Fitting a minibinder to a PaaI family thioesterase

An exposed loop poses a mixed chemical problem: its backbone needs hydrogen-bond partners, its nonpolar side chains need cover, and its charges need water or an opposite charge. A site on a PaaI family thioesterase from Burkholderiales presents all three demands to a 91-residue minibinder.

Target sequence: MTQPDRAPEANPPSPWRVHAQSGLMGTLGPLMSRREPGGWAYAIELRDEHLNRAGMVHGGTLAALMDHALSTIAWDRAGRLPCVTVQLNMNFLGPSRAGQLLVARGRVDHESGSLIFLGGSLHADDVLVGSAQAIMKRLKARDPDGA

Starting binder: HSDEEEVERERRRMKNSDGKEVEVTITTRTRKDDDGNVEGEIEVESDELSESEIRYQLLQTAQKHANKLGVDAEVEVEGNRLRFVRDDDDQ

Here is the predicted structure of the unmutated complex.
């Protein structure tokens, strides 16, 4: 009779890293990431600057973080070659509010030729608030004279 | 052999989430070791900021340091304080 060992004690998550970042994600940020067993997580702290006029978190805020996460995952999968977004579909599944940590996660679901198909999720304080699908197209570095 | 710690204190006026102008004091303590590694602590003091607003100020200050150094910073937030270390090499 072999009973399994006790479940190992959970270690705390890896510390967040604050990225040197400018542009949109620097403005919406600070952008953070950490390594998790399932892959990378990308996060921002939700603030009043992320709200629409009705006091709800702007769907564009959610989309921006989701796009960053899925684009980074696709870029890494593509051997760090340039990719372009062909499609990003967002589902807004629940409310979020200032003071919460918004976390995006994703994965590659399928590759076919130059297309990379991805799925993703958004959680605010561990509550699902969004989901997404994306199609990225890997670009090749081509010789100028590929004649 | 002396420890060298730089202390920077900054007072800013800003608006909190209620739109009220408040004064915030940010203290940054920074140390370089002989290998050039940068580590430090940031403290935010204000009676008028919420916990999440304080956390934002801590993280924004950490991002400014990361931008100046051109490398990301590993951070840990506890209350009104943030510790950071520059992740500068594999040993």
């Amino acid at each position: 009779m072999t009973q399994p060992d006790r479940a190992p004690e959970a270690n705390p998550p890896s510390p967040w890293r604050v990225h040197a970042q400018s542009g949109l994600m620097g403005t919406l940020g600070p952008l953070m990431s950490r390594r998790e067993p399932g892959g990378w997580a990308y996060a921002i702290e939700l603030r009043d600057e992320h709200l629409n006029r009705a006091g709800m978190v702007h769907g564009g805020t959610l989309a921006a973080l989701m796009d960053h996460a899925l684009s980074t995952i696709a870029w890494d999968r593509a051997g760090r070659l340039p990719c372009v977004t062909v499609q990003l579909n967002m589902n807004f599944l629940g409310p979020s509010r200032a003071g919460q940590l918004l976390v995006a996660r994703g994965r590659v679901d399928h590759e076919s030729g130059s297309l990379i198909f991805l799925g993703g999720s958004l959680h605010a304080d561990d509550v699902l608030v969004g989901s997404a699908q994306a199609i990225m197209k890997r670009l090749k570095a081509r010789d100028p004279d590929g004649a | 052999h002396s420890d060298e710690e730089e202390v920077e204190r900054e007072r800013r006026r800003m608006k909190n989430s209620d739109g009220k102008e408040v004064e915030v004091t940010i203290t940054t303590r920074t140390r370089k070791d002989d290998d050039g590694n940068v580590e430090g602590e940031i403290e935010v003091e204000s009676d008028e900021l919420s916990e999440s607003e304080i956390r934002y100020q801590l993280l924004q200050t950490a991002q400014k340091h990361a931008n100046k150094l051109g490398v990301d910073a590993e951070v840990e937030v506890e209350g009104n304080r943030l510790r950071f270390v520059r992740d500068d090499d594999d040993q």

The binder's fourth strand runs along the target loop, with binder Ala73 and Val75 making backbone hydrogen bonds to target Val18 and Trp16, respectively. Its first helix covers target Val18, Ala20, Pro30 and Met32, while its Asp87 forms a salt bridge with target Arg17.

All structures and outcomes here are computed, so each verdict reflects a prediction and not an experiment. Each mutant is compared with its parent, the best design so far, and every swap is in the binder.

1. In the Asp72Leu and Asp87Trp mutant, the predicted interaction with the target is weakened. In the parent, Asp72 hydrogen-bonds to target His19 and the Ala20 backbone, and Asp87 pairs with target Arg17. The mutant cannot be placed reliably. Trading both carboxylates for hydrophobic groups plausibly costs those polar links.

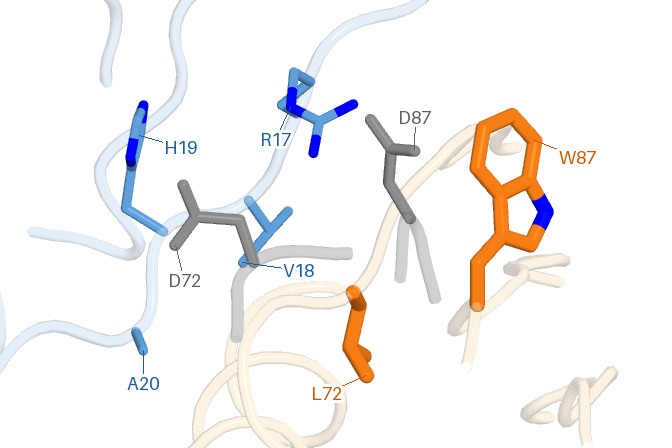
Asp72Leu and Asp87Trp are laid onto the parent's pose near target Arg17, His19 and Ala20, with old side chains gray, new ones orange and target residues blue. Only one of the repeated predictions is pictured each time, with dashes for its possible hydrogen bonds; the description keeps to bonds found in a majority of the models.

2. Combining Asp72Tyr with Val75Asn is predicted to impair binding. Tyr72 rests against target Arg17 and gives up the bonds to His19 and Ala20. Asn75 only grazes the loop, where valine bonds to target Trp16 and touches Val18. The strand seems to loosen at both positions.

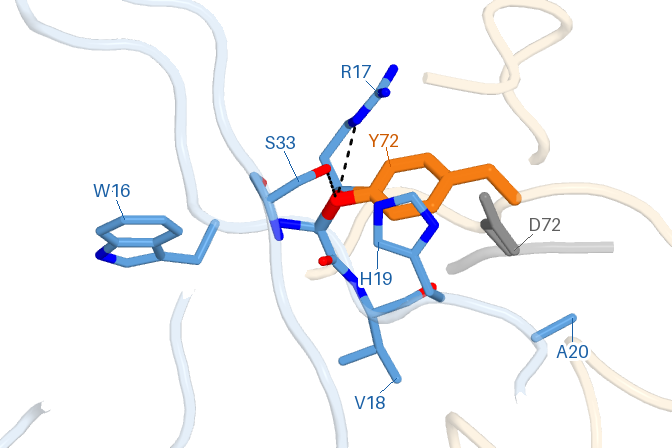
Asp72Tyr is shown with target Trp16 through Ala20 and Ser33.

3. With Ser17Thr and Val75Pro included, the binder is expected to fall far short of the parent. No dependable pose emerges. Binder Ser17 only brushes target Asp48 in the parent, so suspicion falls on the proline, which lacks the backbone NH used in strand pairing.

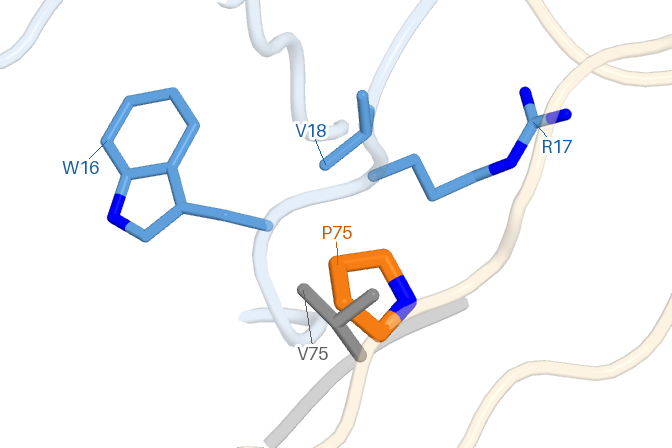
Val75Pro is shown beside target Trp16, Arg17 and Val18.

4. Within the binder, the Gly70Tyr and Asp87Tyr swaps leave predicted affinity about the same. Loop position 70 skims target Ala20 with either residue, and Tyr87 keeps no lasting contact in place of the salt bridge to target Arg17. That bridge may be dispensable in this setting. Neither swap is kept.

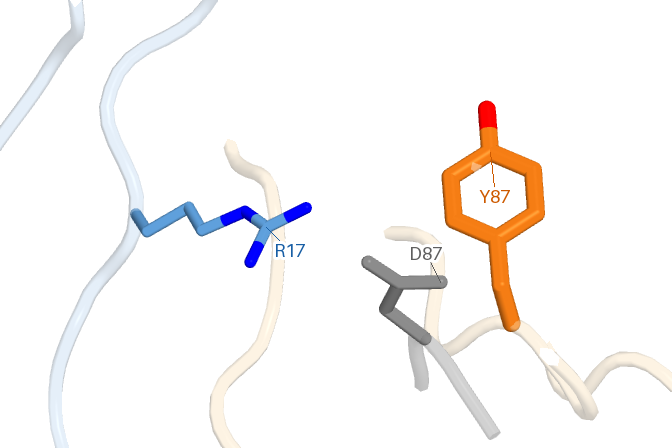
Asp87Tyr is shown with target Arg17.

5. The way I read the prediction, Tyr56Leu with Glu74Trp is a non-event for binding. On the helix, Leu56 keeps target Arg47 but leaves Pro30, which binder Gln60 now touches. On the strand, Trp74 extends the contact with target Pro15 to Trp16 and Arg17. Gains and losses may cancel, and the parent stays.

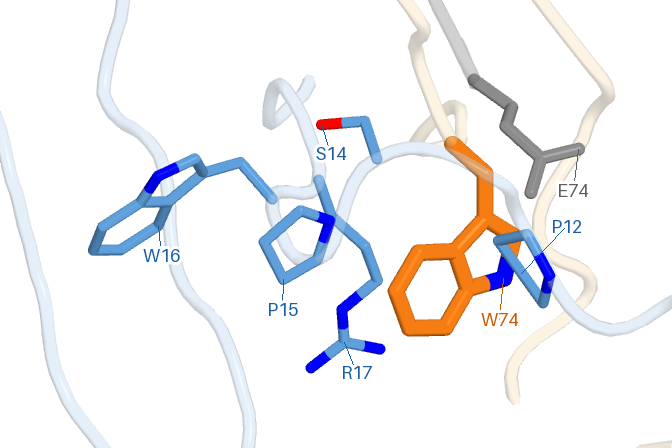
Glu74Trp is shown near target Pro15, Trp16 and Arg17.

6. In the Leu59Phe and Gln63Asp mutant, the modelled interaction is greatly weakened. The parent's Leu59 nestles against target Pro30, Met32 and Glu45, and its Gln63 against target Val18 and Pro30. The mutant's placement is uncertain, but a larger ring could crowd this patch, and a carboxylate would be costly to bury there.

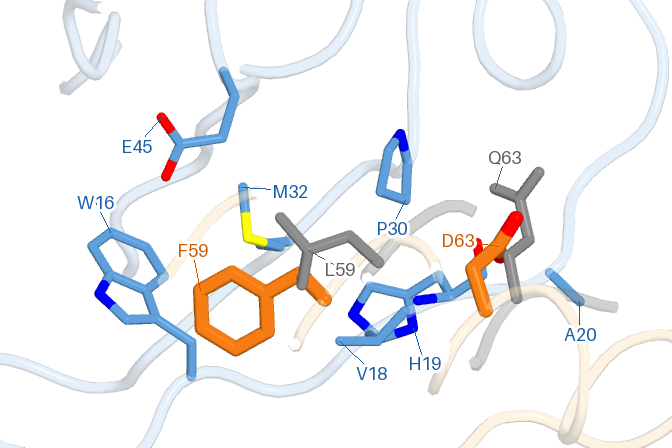
Leu59Phe and Gln63Asp are shown with target Val18, Pro30, Met32 and Glu45.

7. Arg55Pro together with Asn67Thr is expected to impair binding severely. In the parent, Arg55 forms a salt bridge with target Glu45, while Asn67 touches target Ala20 and bonds to the Gln21 backbone. Without a trustworthy new pose, the reasons are inferred: proline can distort the helix, and threonine may be too short to reach that backbone.

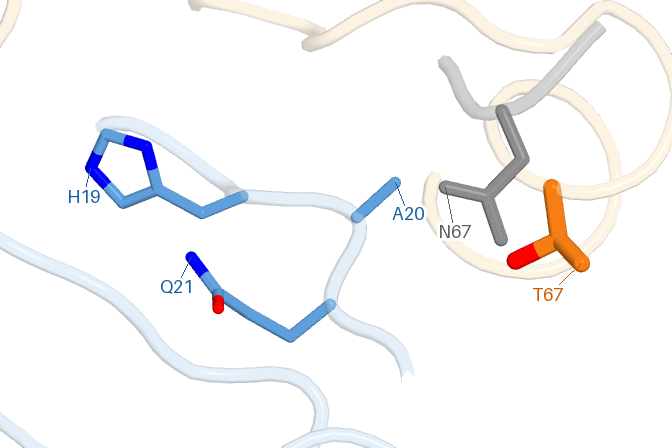
Asn67Thr is shown beside target His19, Ala20 and Gln21.

8. As long as Asp72Gly and Val75Asn are both included, the binder is predicted to underperform the parent. The model settles on no clear arrangement. Glycine has no side chain to offer target His19, and asparagine puts a polar amide where valine meets target Val18. Both also tend to favor strands less than valine does.

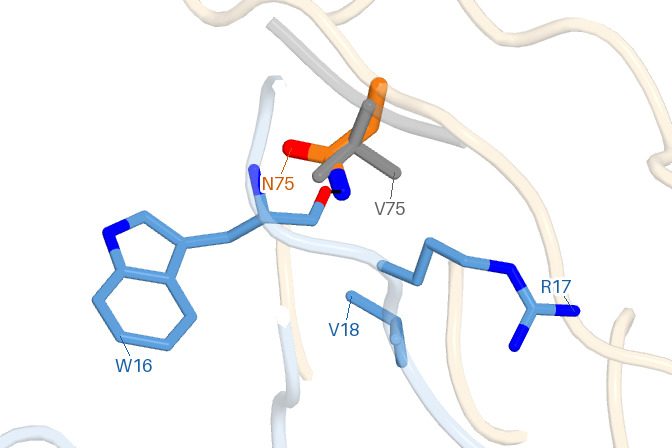
Val75Asn is shown with target Trp16, Arg17 and Val18.

9. Within the binder, the Ser52Gly and Val75Gly swaps sharply decrease computed affinity. Again the pose is unreliable. Helix residue Ser52 hardly reaches target Gly99 in the parent, so the likelier cause is position 75, where glycine removes the cover for target Val18 and makes the strand more flexible.

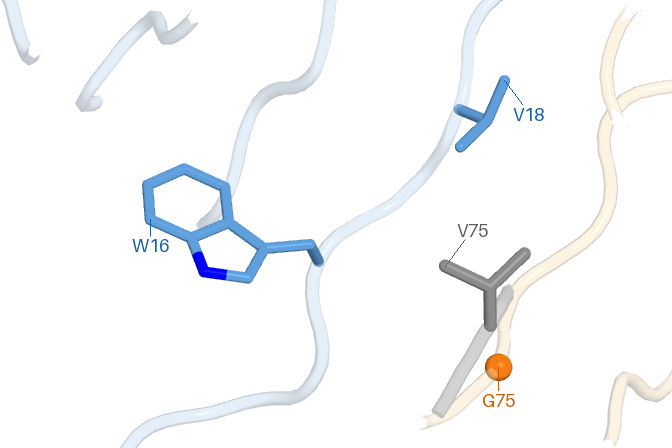
Val75Gly is laid onto the parent's pose beside target Trp16 and Val18.

10. As I see it, Asp89Glu is a predicted gain for binding. The swap keeps the charge and adds one methylene in the binder's C-terminal tail. Neither residue holds a consistent contact with the target, so the contacts do not explain the result. This mutant becomes the parent.

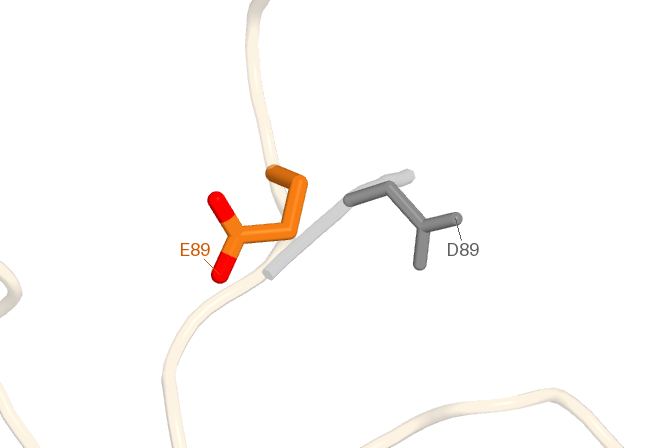
Asp89Glu is shown with no target residue close enough to draw.

11. In the Asp72Asn and Ala73Leu mutant, the predicted interaction is greatly strengthened. Asn72 loses the hydrogen bond to target His19 but still rests on it and bonds to the Ala20 backbone. Leu73 retains the backbone pairing with target Val18. Elsewhere, binder Ala62 now meets Val18, and binder Glu89 gains packing and a backbone hydrogen bond with target Arg17, although the parent's salt bridge from Glu74 to that arginine disappears. Leucine may help seat the strand and helix together, or a neutral residue 72 may suit the loop better. Both swaps carry forward and share the credit.

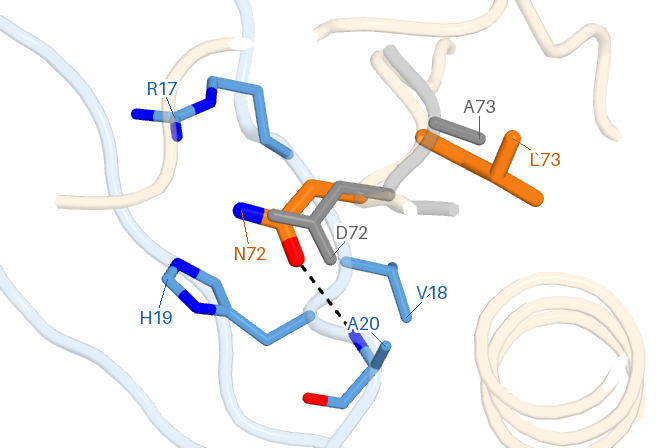
Asp72Asn and Ala73Leu are shown along target Arg17 through Ala20.

12. Val71Ala with Gln91Arg is predicted to improve binding. Position 71 remains at the fringe of target Ala20. The parent's Gln91 hydrogen-bonds to target Trp40 and Tyr42 and lies against Trp40 and Asp76. Arg91 keeps that packing and a backbone bond to Tyr42, and adds a backbone bond to target Ser33 and a salt bridge with Asp76. The new charge pair may outweigh two costs: Arg91 sits near the positive target Arg80, and binder Glu89 loses its bridge to that residue. Both swaps enter the parent.

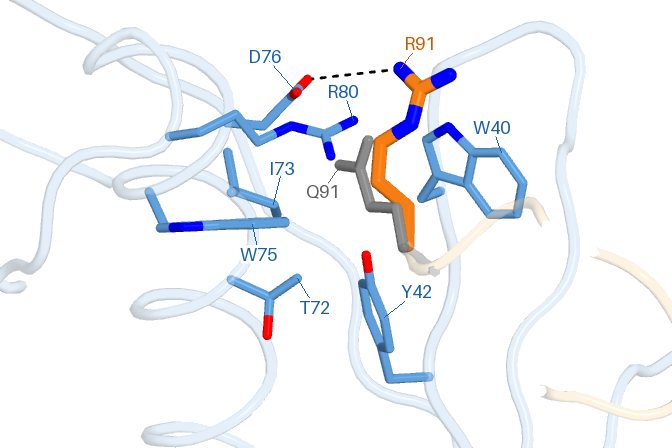
Gln91Arg is shown among target Trp40, Tyr42, Asp76 and Arg80.

13. With Gln63Val and Leu73Phe included, the binder is expected to underperform the parent. Val63 touches target Val18, Gln21 and Pro30 but loses glutamine's hydrogen bond to the target Gly26 backbone. Phe73 keeps the strand pairing and adds packing against Val18. Despite other new contacts, binder Leu59, Ala62 and Ala66 part from target Glu45, Val18 and Ala20, respectively, which suggests a less well seated helix.

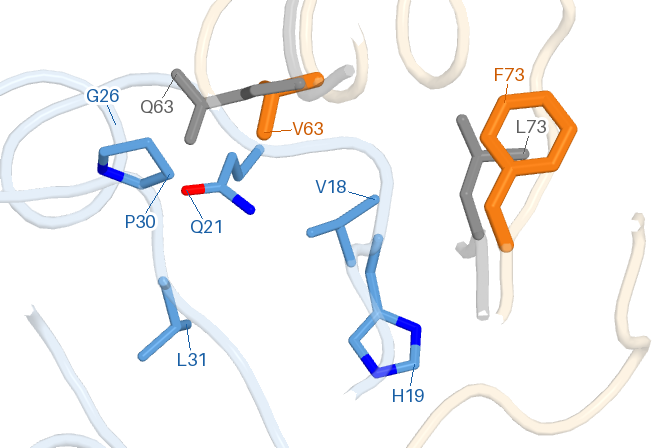
Gln63Val and Leu73Phe are shown with target Val18, Gln21, Gly26 and Pro30.

14. Within the binder, the Asn72Asp and Val75Thr swaps greatly decrease predicted affinity. Local contacts do not explain this: Asp72 adds a salt bridge to target Arg17 and a hydrogen bond to His19, while Thr75 keeps valine's contacts and adds a bond to the target Trp16 backbone. The losses lie in the tail, where binder Glu89, Asp90 and Arg91 give up links to target Trp40, Arg80 and Tyr42, respectively. The extra polar bonds may also fail to repay the cost of shedding water.

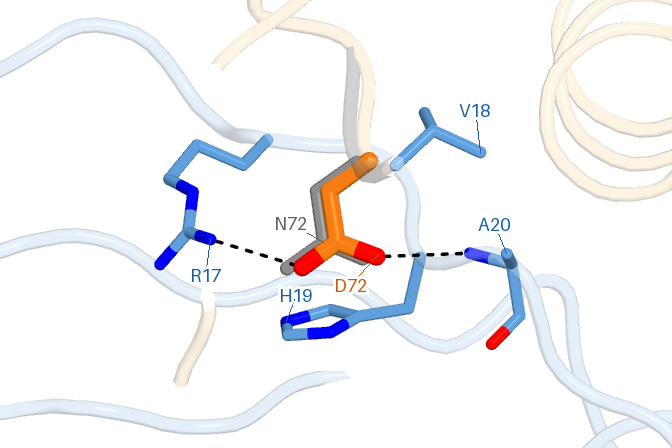
Asn72Asp is shown beside target Arg17 through Ala20.

15. The way I read the prediction, Leu73Glu with Asp87Phe is a large loss for binding. Glu73 preserves the backbone bond to target Val18, and Phe87 still touches target Arg17 but cannot form the salt bridge. Binder Glu89 leaves target Trp40, and binder Arg91 loses its bond to target Tyr42. Since an aromatic residue at 87 is tolerated in mutant 4, albeit in an earlier parent, the charge at 73 is the stronger suspect.

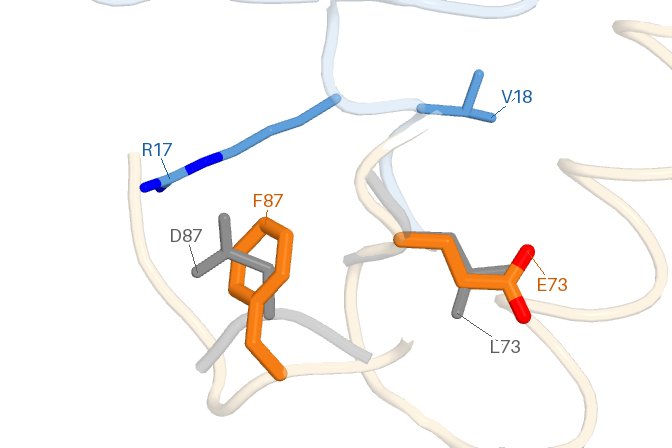
Leu73Glu and Asp87Phe are shown with target Arg17 and Val18.

16. In the Tyr56Asn and Ala66Ile mutant, the computed interaction is much weakened. Asn56 keeps target Arg47 but trades Pro30 for Glu45. Ile66 reaches target Val18 and His19 as well as Ala20. The added bulk may prop the helix away, since binder Leu59, Ala62 and Gln63 lose their respective contacts with target Glu45, Val18 and Gly26. The parent stays.

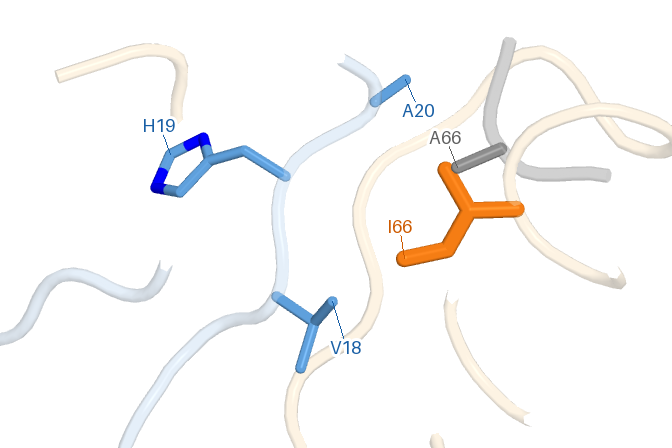
Ala66Ile is shown beside target Val18, His19 and Ala20.

The best design overall is mutant 12, which is predicted to bind far better than the start. It carries Val71Ala, Asp72Asn, Ala73Leu, Asp89Glu and Gln91Arg.

Final binder: HSDEEEVERERRRMKNSDGKEVEVTITTRTRKDDDGNVEGEIEVESDELSESEIRYQLLQTAQKHANKLGANLEVEVEGNRLRFVRDDEDR

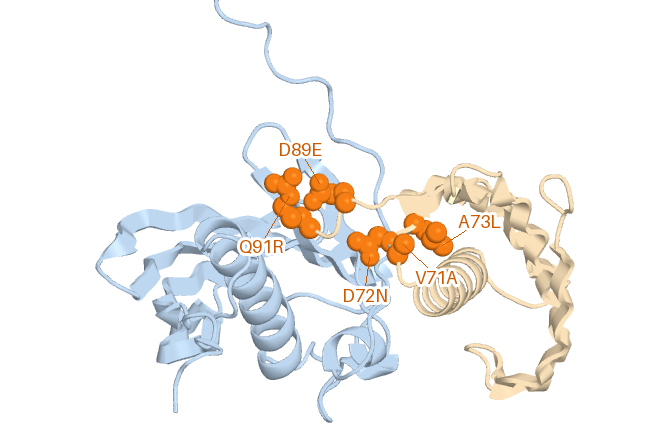
The final complex shows the target in pale blue and the binder in pale orange, with side chains that differ from the start as orange spheres.

For this target, the predictions favor a binder strand paired with the backbone of target Trp16 and Val18, carrying a neutral amide at 72, leucine at 73 and valine at 75. Every mutant that replaces Val75 fares worse, though each includes a second swap. Proline, glycine and polar residues look risky there, as do an aromatic ring or a negative charge at 73.

On the binder's helix, the predictions favor Leu59 against target Pro30 and Met32, small side chains at 62 and 66, and amides at 63 and 67 that can reach the target backbone. Added bulk, buried charge and proline appear best avoided on this face. In the tail, they favor glutamate at 89 and, alongside Ala71, an arginine at 91 that lies against target Trp40 and pairs with Asp76. Above all, they favor keeping strand, helix and tail engaged together over adding contacts at any one position.